# Mutating a minibinder against a Paenibacillus diguanylate cyclase

The target is a diguanylate cyclase from Paenibacillus.

Target sequence: MNEQPNKRRFFRLKLQRPLGAELRMVGVHDSHTVTRTMKTALLDLSAGGARFIATGPLPDEKHLLVELRFTALGRDYKPLGVIVRTVDTGGHPQYCAQFSLDEQDTATLASVINQLSIKLRRSPVLSSCSFVPEEELEGLGPF

Starting binder: MEEPMTPEERRRREETLRTIARVFRVLKRLLGKRNRKQREVLEDFIKEQFKLFPPSEIEEAMEGA

Predicted structure:
């Protein structure tokens, strides 16, 4: 029996230049404040989630809650998400996050992603977005 | 509970309270949905905050959502 009769499919923007994002871990035990952040690079992005390269391994906890902060078209976004998948590439670890957003925040993110897709047809980089600088691309390894 | 807080600890505490509000707002929309695993993560986060903050602060944050 198919258990997803109304699977939500958001447009998934694949990023020729990775989009830099700051990951903040949320809900770590024994902490009443957010204690850790790390740099990441988004490889694809949708209103429902993202796949990204992390600069180090995330804690080996089931269903880690994170916040991904990035800049798109001059505005900052920080969707909450749950880490749902690890992708082993032999290099820097990659993860998939499923976003946990209310309806309004989902619509806002979908809108900016659509605008990005249009603008990126002319150039893989925009100064109004937090794209990873060219000189930092080699540090990400193959992707 | 009565330990002095540094300015940085106070700022992080305030950020955590705002995150609690965001999580609760999402949870209200996930009730009765097939996102059980995601709901469990968010519920566990809230549950852990009750161990770290006075209940009245958490309840106030959730009411502001």
């Amino acid at each position: 029996m198919n258990e997803q009769p109304n699977k939500r499919r958001f447009f998934r923007l694949k990023l020729q230049r990775p989009l830099g994002a700051e990951l903040r871990m949320v809900g770590v035990h024994d902490s009443h404040t957010v204690t850790r952040t790390m740099k990441t690079a988004l490889l694809d992005l949708s209103a429902g989630g993202a796949r990204f390269i992390a600069t180090g391994p995330l804690p080996d906890e089931k269903h880690l809650l994170v916040e991904l902060r990035f800049t798109a078209l001059g505005r900052d976004y920080k969707p909450l998400g749950v880490i749902v998948r690890t992708v082993d590439t032999g290099g820097h670890p990659q993860y998939c996050a499923q976003f946990s957003l209310d309806e309004q925040d989902t619509a806002t993110l979908a809108s900016v992603i659509n605008q990005l897709s249009i603008k990126l047809r002319r150039s893989p980089v925009l100064s109004s977005c937090s794209f990873v600088p060219e000189e930092e691309l080699e540090g990400l390894g193959p992707f | 509970m009565e330990e002095p807080m540094t300015p940085e600890e106070r700022r992080r505490r305030e950020e955590t309270l705002r995150t609690i509000a965001r999580v609760f707002r999402v949870l209200k929309r996930l009730l009765g949905k097939r996102n059980r695993k995601q709901r469990e993560v968010l519920e566990d986060f809230i549950k852990e905050q009750f161990k770290l903050f006075p209940p009245s602060e958490i309840e106030e944050a959730m009411e502001g959502a």

All structures and binding effects here are model predictions, and experiments might show something different.

## V23W

Our calculations indicate that V23W strongly disfavors complex formation. Binder V23, in helix 1, only grazes target L65 and L80, and with tryptophan there the binder cannot be placed reliably. A light contact need not mean spare room: the indole ring is probably too large for the gap.

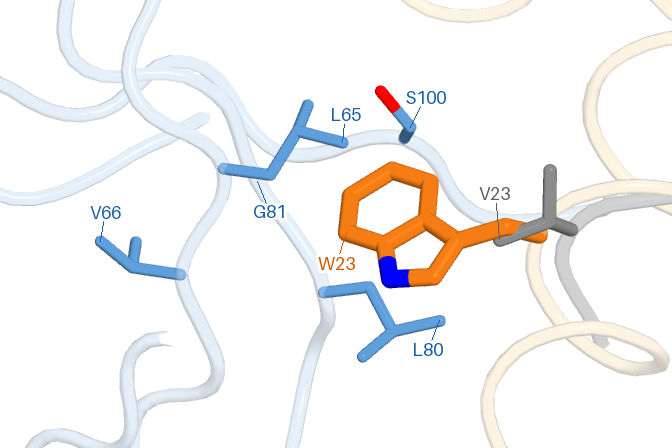
V23W near target L65, L80 and S100, with the old side chain gray, the new one orange and target residues blue. Each close-up shows one of several predicted models, with close polar atoms joined by dashes; the discussion ignores those that don't recur across predictions.

## E9N+F45Q

Carrying E9N+F45Q, the modelled complex appears far less stable than the running best, still the starting design. Binder E9 in helix 1 has no lasting target contact, whereas F45 in helix 2 lies against target V26, G27 and L65. The mutant finds no dependable binding mode. Putting a polar amide on that nonpolar patch is the likelier cause, though the two changes are not separated.

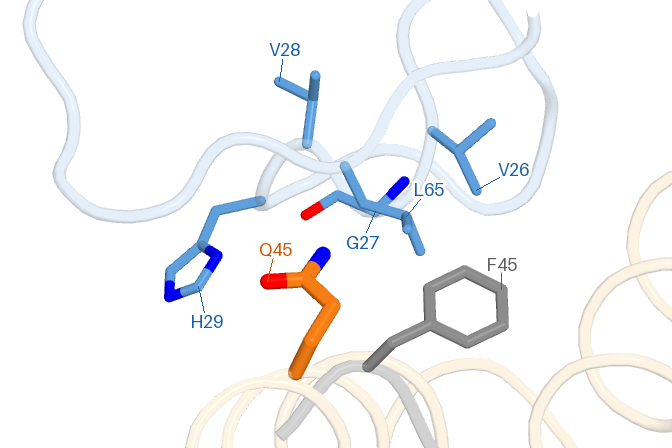
F45Q, overlaid on the earlier pose, beside target V26, G27 and L65.

## E15M+R34F

Swapping in E15M+R34F is predicted to leave a much weaker binder. Methionine cannot keep the salt bridge from binder E15, in helix 1, to target R24, and phenylalanine replaces a loop arginine that only brushes target P5. No trustworthy complex emerges to show which change matters.

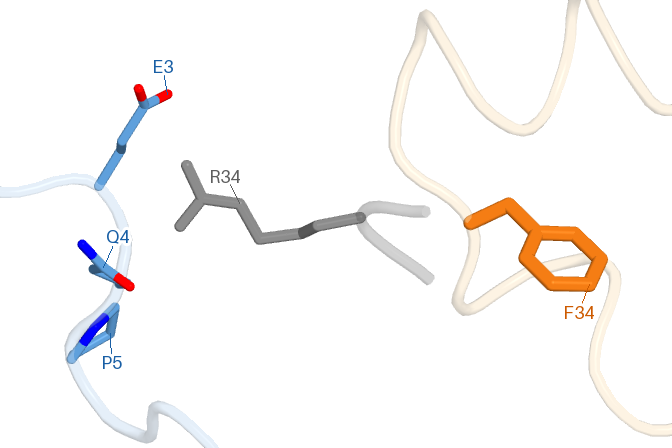
R34F, overlaid on the earlier pose, near target E3, Q4 and P5.

## Q38N+L42V

In the model, Q38N+L42V renders the binder far less sticky toward the target. In helix 2, binder Q38 hydrogen-bonds to target S100 and the backbone of target Q98 and F99, while binder L42 rests on target L65. Each replacement keeps the chemistry but is one carbon shorter. The mutant's placement is uncertain, plausibly because the side chains no longer reach their partners.

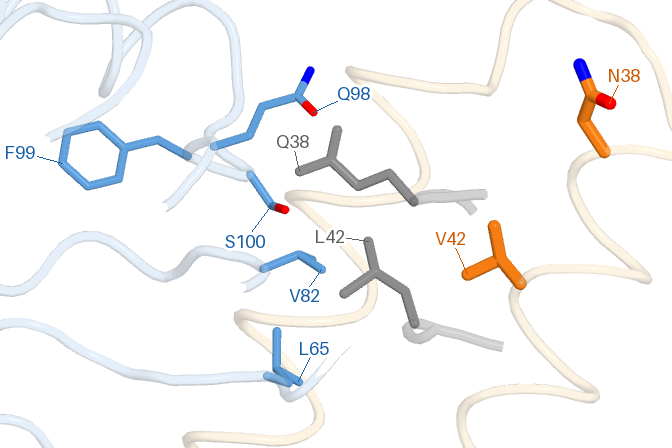
Q38N+L42V, overlaid on the earlier pose, with target L65, V82, Q98, F99 and S100.

## Q38H

For Q38H, predicted binding shows a gain over the running best. Like glutamine, histidine sits against target V82, Q98 and S100. It hydrogen-bonds to the last two, though the bond to the target F99 backbone goes. Elsewhere, binder T19 meets target L80, and binder E48 leaves target H29. The ring may offer polar reach with less flexibility, and so cost less to hold in place. Q38H is carried forward.

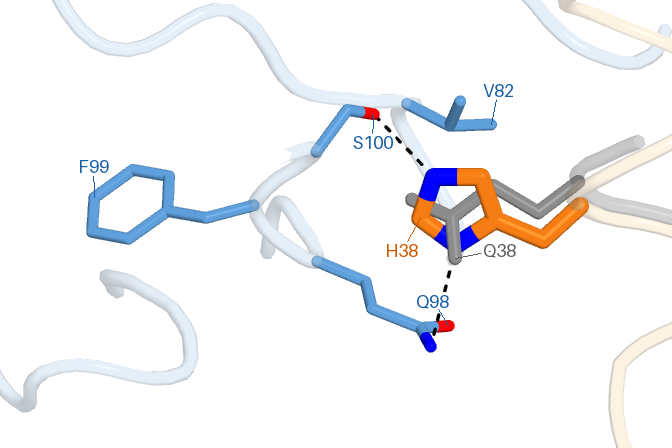
Q38H with target V82, Q98, F99 and S100.

## E15Q+V26T+L42R

Our calculations indicate that E15Q+V26T+L42R heavily disfavors the complex. Binder position 15 loses the charge that pairs with target R24. Binder V26, in helix 1 against target S100 and L101, turns polar, and binder L42, against target L65 and S100, turns charged. No convincing arrangement results. Burying arginine beside a leucine seems especially costly, but any of the three could contribute.

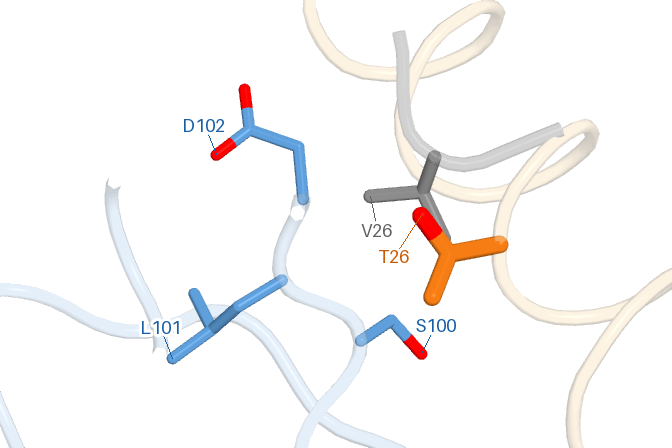
V26T beside target S100, L101 and D102.

## K37L+F45W+L52K

With K37L+F45W+L52K, all in helix 2, the computed complex appears about as stable as the running best. Binder L37 touches target H63 as lysine does. Binder W45 keeps target V26 and L65, loses G27 and adds a hydrogen bond to the V26 backbone. Binder position 52 gives up a marginal contact with target V28. The effects may be small or may cancel, and the set is not kept.

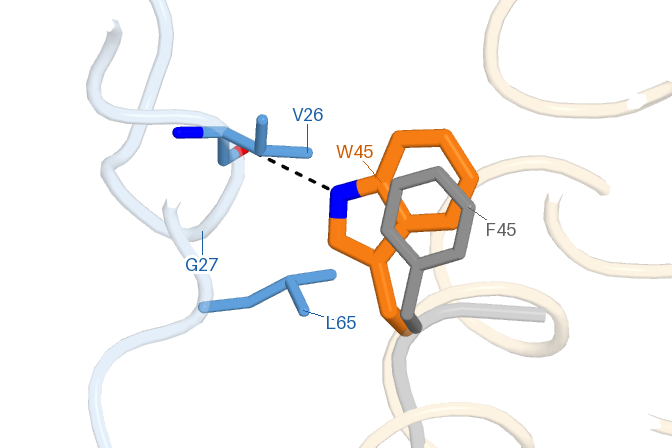
F45W with target V26, G27 and L65.

## T19E+V41I

Introducing T19E+V41I is expected to give a weaker binder. In helix 1, binder position 19 trades target L80 for salt bridges to target R24 and R36, contact with V26 and a hydrogen bond to the G27 backbone. In helix 2, binder I41 retains target H63 and V82. However, the binder moves: its R22 leaves target L80, and its R25 loses a salt bridge to target D102. The attractive local contacts apparently do not repay that displacement.

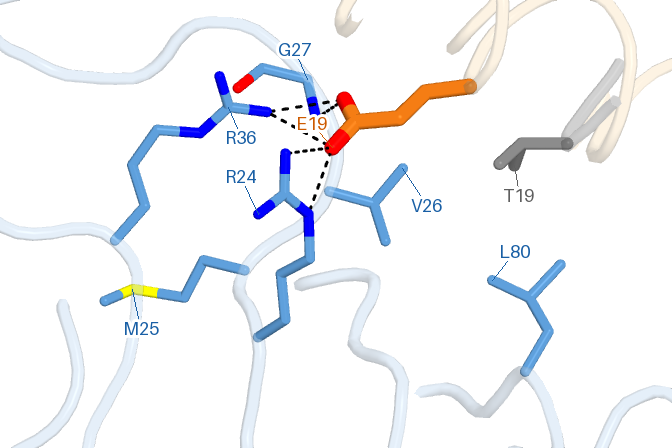
T19E among target R24, V26, G27, R36 and L80.

## R12A+E15L

R12A+E15L makes the modelled binder stickier toward the target. In the running best, binder R12 has no stable partner, whereas the small alanine fits against target T33 and V34. Binder L15 still leans on target R24, giving up the salt bridge but also removing a negative charge near target E67.

Nearby, binder R13 gains a backbone-to-backbone hydrogen bond with target H32, and binder T16 contacts that histidine and bonds to the target S31 backbone. Less bulk and less repulsion may let helix 1 settle against this target loop. Both mutations are carried forward and share the credit.

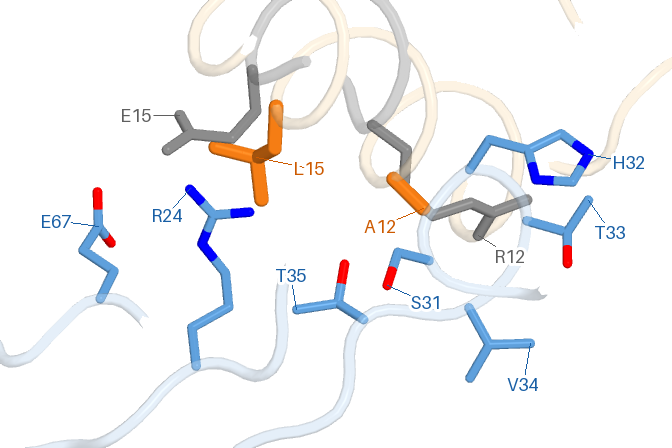
R12A+E15L with target R24, E67 and the loop from S31 to T35.

## V26L+R29K+K37L

For V26L+R29K+K37L, computed binding improves on the running best. Binder L26 offers a larger nonpolar side chain to target S100 and L101. Binder K29, also in helix 1, forms a salt bridge with target D102, which the arginine only touches. Binder L37 reaches target H63, which lysine no longer holds in the running best.

Binder V41 also gains target L65, while a few contacts lapse, including the hydrogen bond from binder H38 to target Q98. Fuller packing and better charge pairing plausibly outweigh these losses. All three mutations are kept.

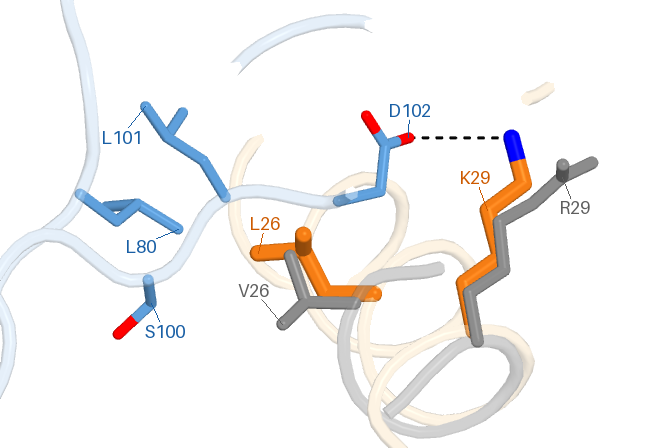
V26L+R29K with target L80, S100, L101 and D102.

## F45W+L52K

The calculations indicate that F45W+L52K strongly disfavors complex formation. Binder W45 again bonds to the target V26 backbone, but K52 loses leucine's contact with target H32 and only skims target H29 and D30. Binder R13 and T16 also lose their hold on target S31 and H32.

Earlier, alongside K37L, this pair is neutral. Perhaps K37L masks a cost there, or the pair disturbs loop contacts that the binder has acquired since.

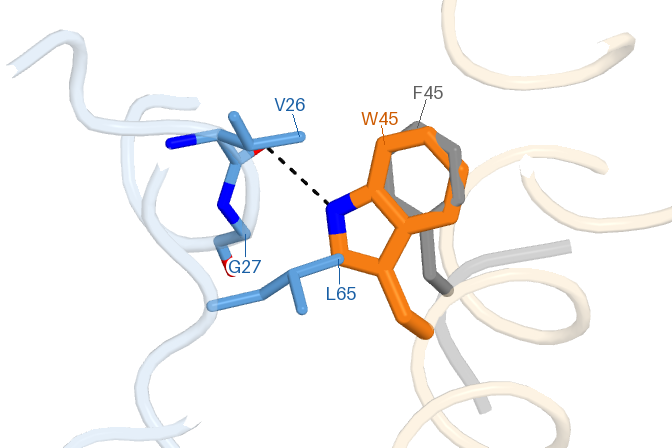
F45W beside target V26, G27 and L65.

## N35M+F45W

Carrying N35M+F45W, the predicted complex appears much less stable than the running best. Binder N35 is a loop residue without a regular target partner, while F45 covers target V26 and L65. The mutant has no well-defined placement. Suspicion falls on the bulkier tryptophan, although methionine could also alter the binder's loop.

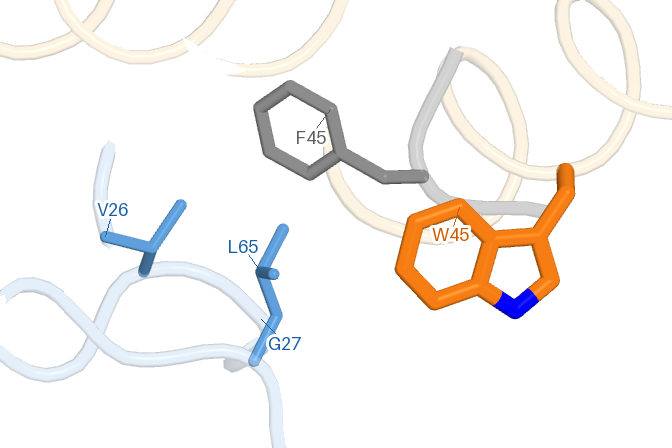
F45W, overlaid on the earlier pose, near target V26, G27 and L65.

## P55A+E63A

Swapping in P55A+E63A is predicted to leave about an equally good binder. Both positions lie in helix 3 and engage the target neither before nor after, which fits the neutral result. The running best stays.

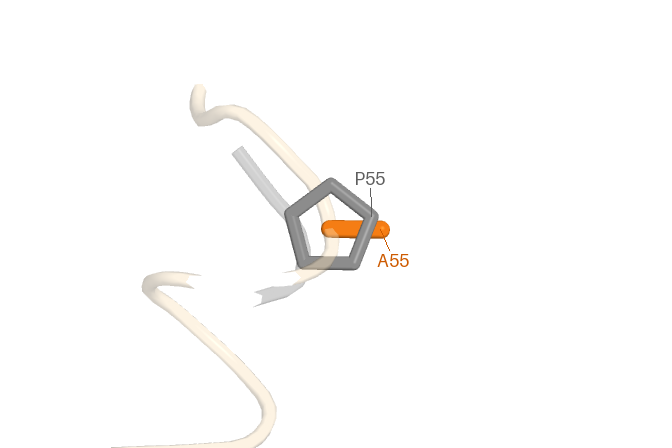
P55A, with no target residue near enough to draw.

## R13Y+L31K+L52K

In the model, R13Y+L31K+L52K leaves the binder roughly as sticky as before. Binder Y13 loses the backbone hydrogen bond to target H32, and binder loop position 31 stays out of contact. Binder K52 touches target H29 and H32 and bonds to the H29 backbone, perhaps compensating. Lysine at 52 can thus be tolerated, at least with F45 present. These mutations are not adopted.

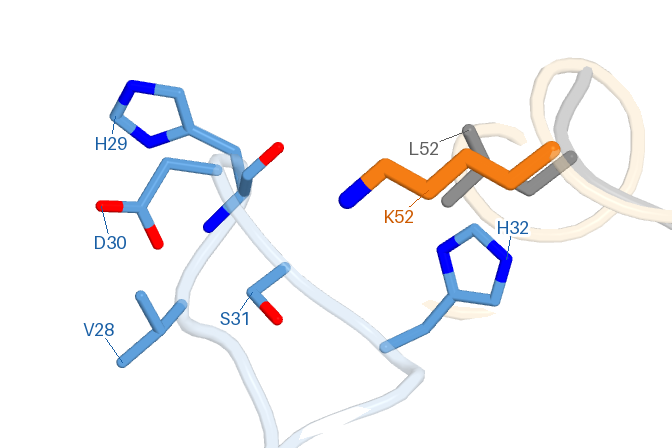
L52K along the target loop from V28 to H32.

## M5L+F45W+L52K

For M5L+F45W+L52K, predicted binding shows a large loss relative to the running best. Binder loop position 5 has no steady partner either way. Binder W45 makes its hydrogen bond to the target V26 backbone, and position 52 moves from target H32 to H29. The binder shifts, and its A12, R13 and T16 lose contacts with target T33, H32 and S31. Every mutant of this running best that contains F45W fares badly, which implicates tryptophan without isolating it.

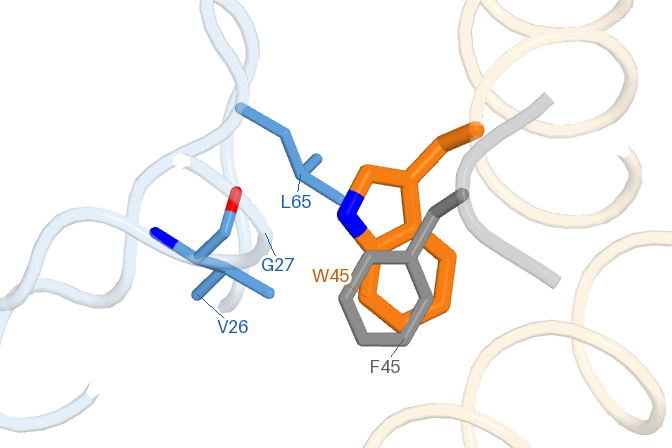
F45W next to target V26, G27 and L65.

## R11P+K29L+L52V

Our calculations indicate that R11P+K29L+L52V greatly disfavors the complex. Binder R11 hardly reaches target T35, but proline there could disrupt helix 1. K29L removes the salt bridge to target D102, and L52V shortens the side chain resting on target H32. Without a reliable bound structure, these explanations cannot be told apart.

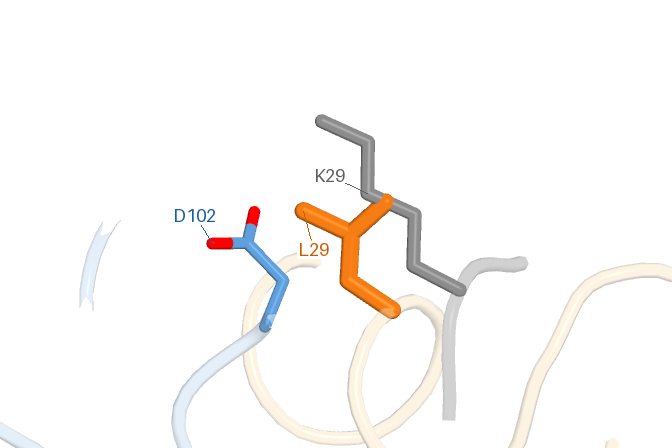
K29L, overlaid on the earlier pose, beside target D102.

## The overall best: R12A+E15L+V26L+R29K+K37L+Q38H

This design is predicted to bind far better than the start, and its interface is modelled with confidence.

Final binder: MEEPMTPEERRARELTLRTIARVFRLLKKLLGKRNRLHREVLEDFIKEQFKLFPPSEIEEAMEGA

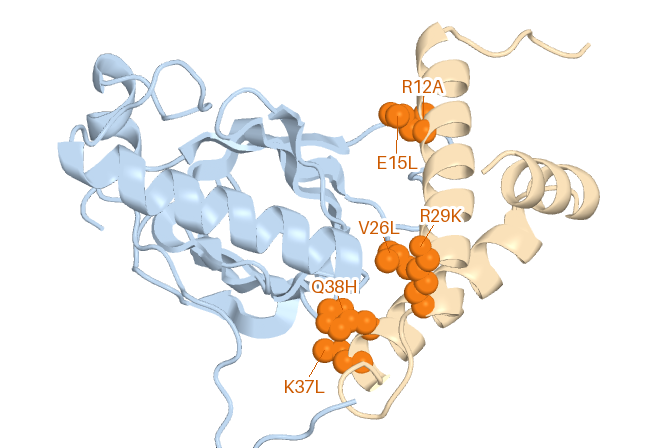
The whole final complex, with the target pale blue, the binder pale orange and side chains that differ from the start as orange spheres.

## What this target wants from a binder

On binder helix 1, the predictions favor a small residue at 12 together with a nonpolar one at 15, with positions 13 and 16 holding the target loop at S31 and H32. Binder T19 hydrogen-bonds to target R24, and binder R22 pairs with target E67. Further along, the favored combination places leucine at 26 against target S100 and L101, and lysine at 29 opposite target D102.

On helix 2, they favor histidine at 38, bonded to target S100, and nonpolar side chains at 37, 41, 42 and 45 over target H63, V82, L65 and V26. Binder L52 meets target H32.

The predictions argue against tryptophan at binder position 23. Less directly, since the evidence comes from combined mutations, they discourage tryptophan or glutamine at 45, shorter side chains at 38 and 42, arginine at 42, glutamate at 19 and proline within helix 1. They do not favor a new hydrogen bond or salt bridge that comes with pulling the binder away from its other contacts.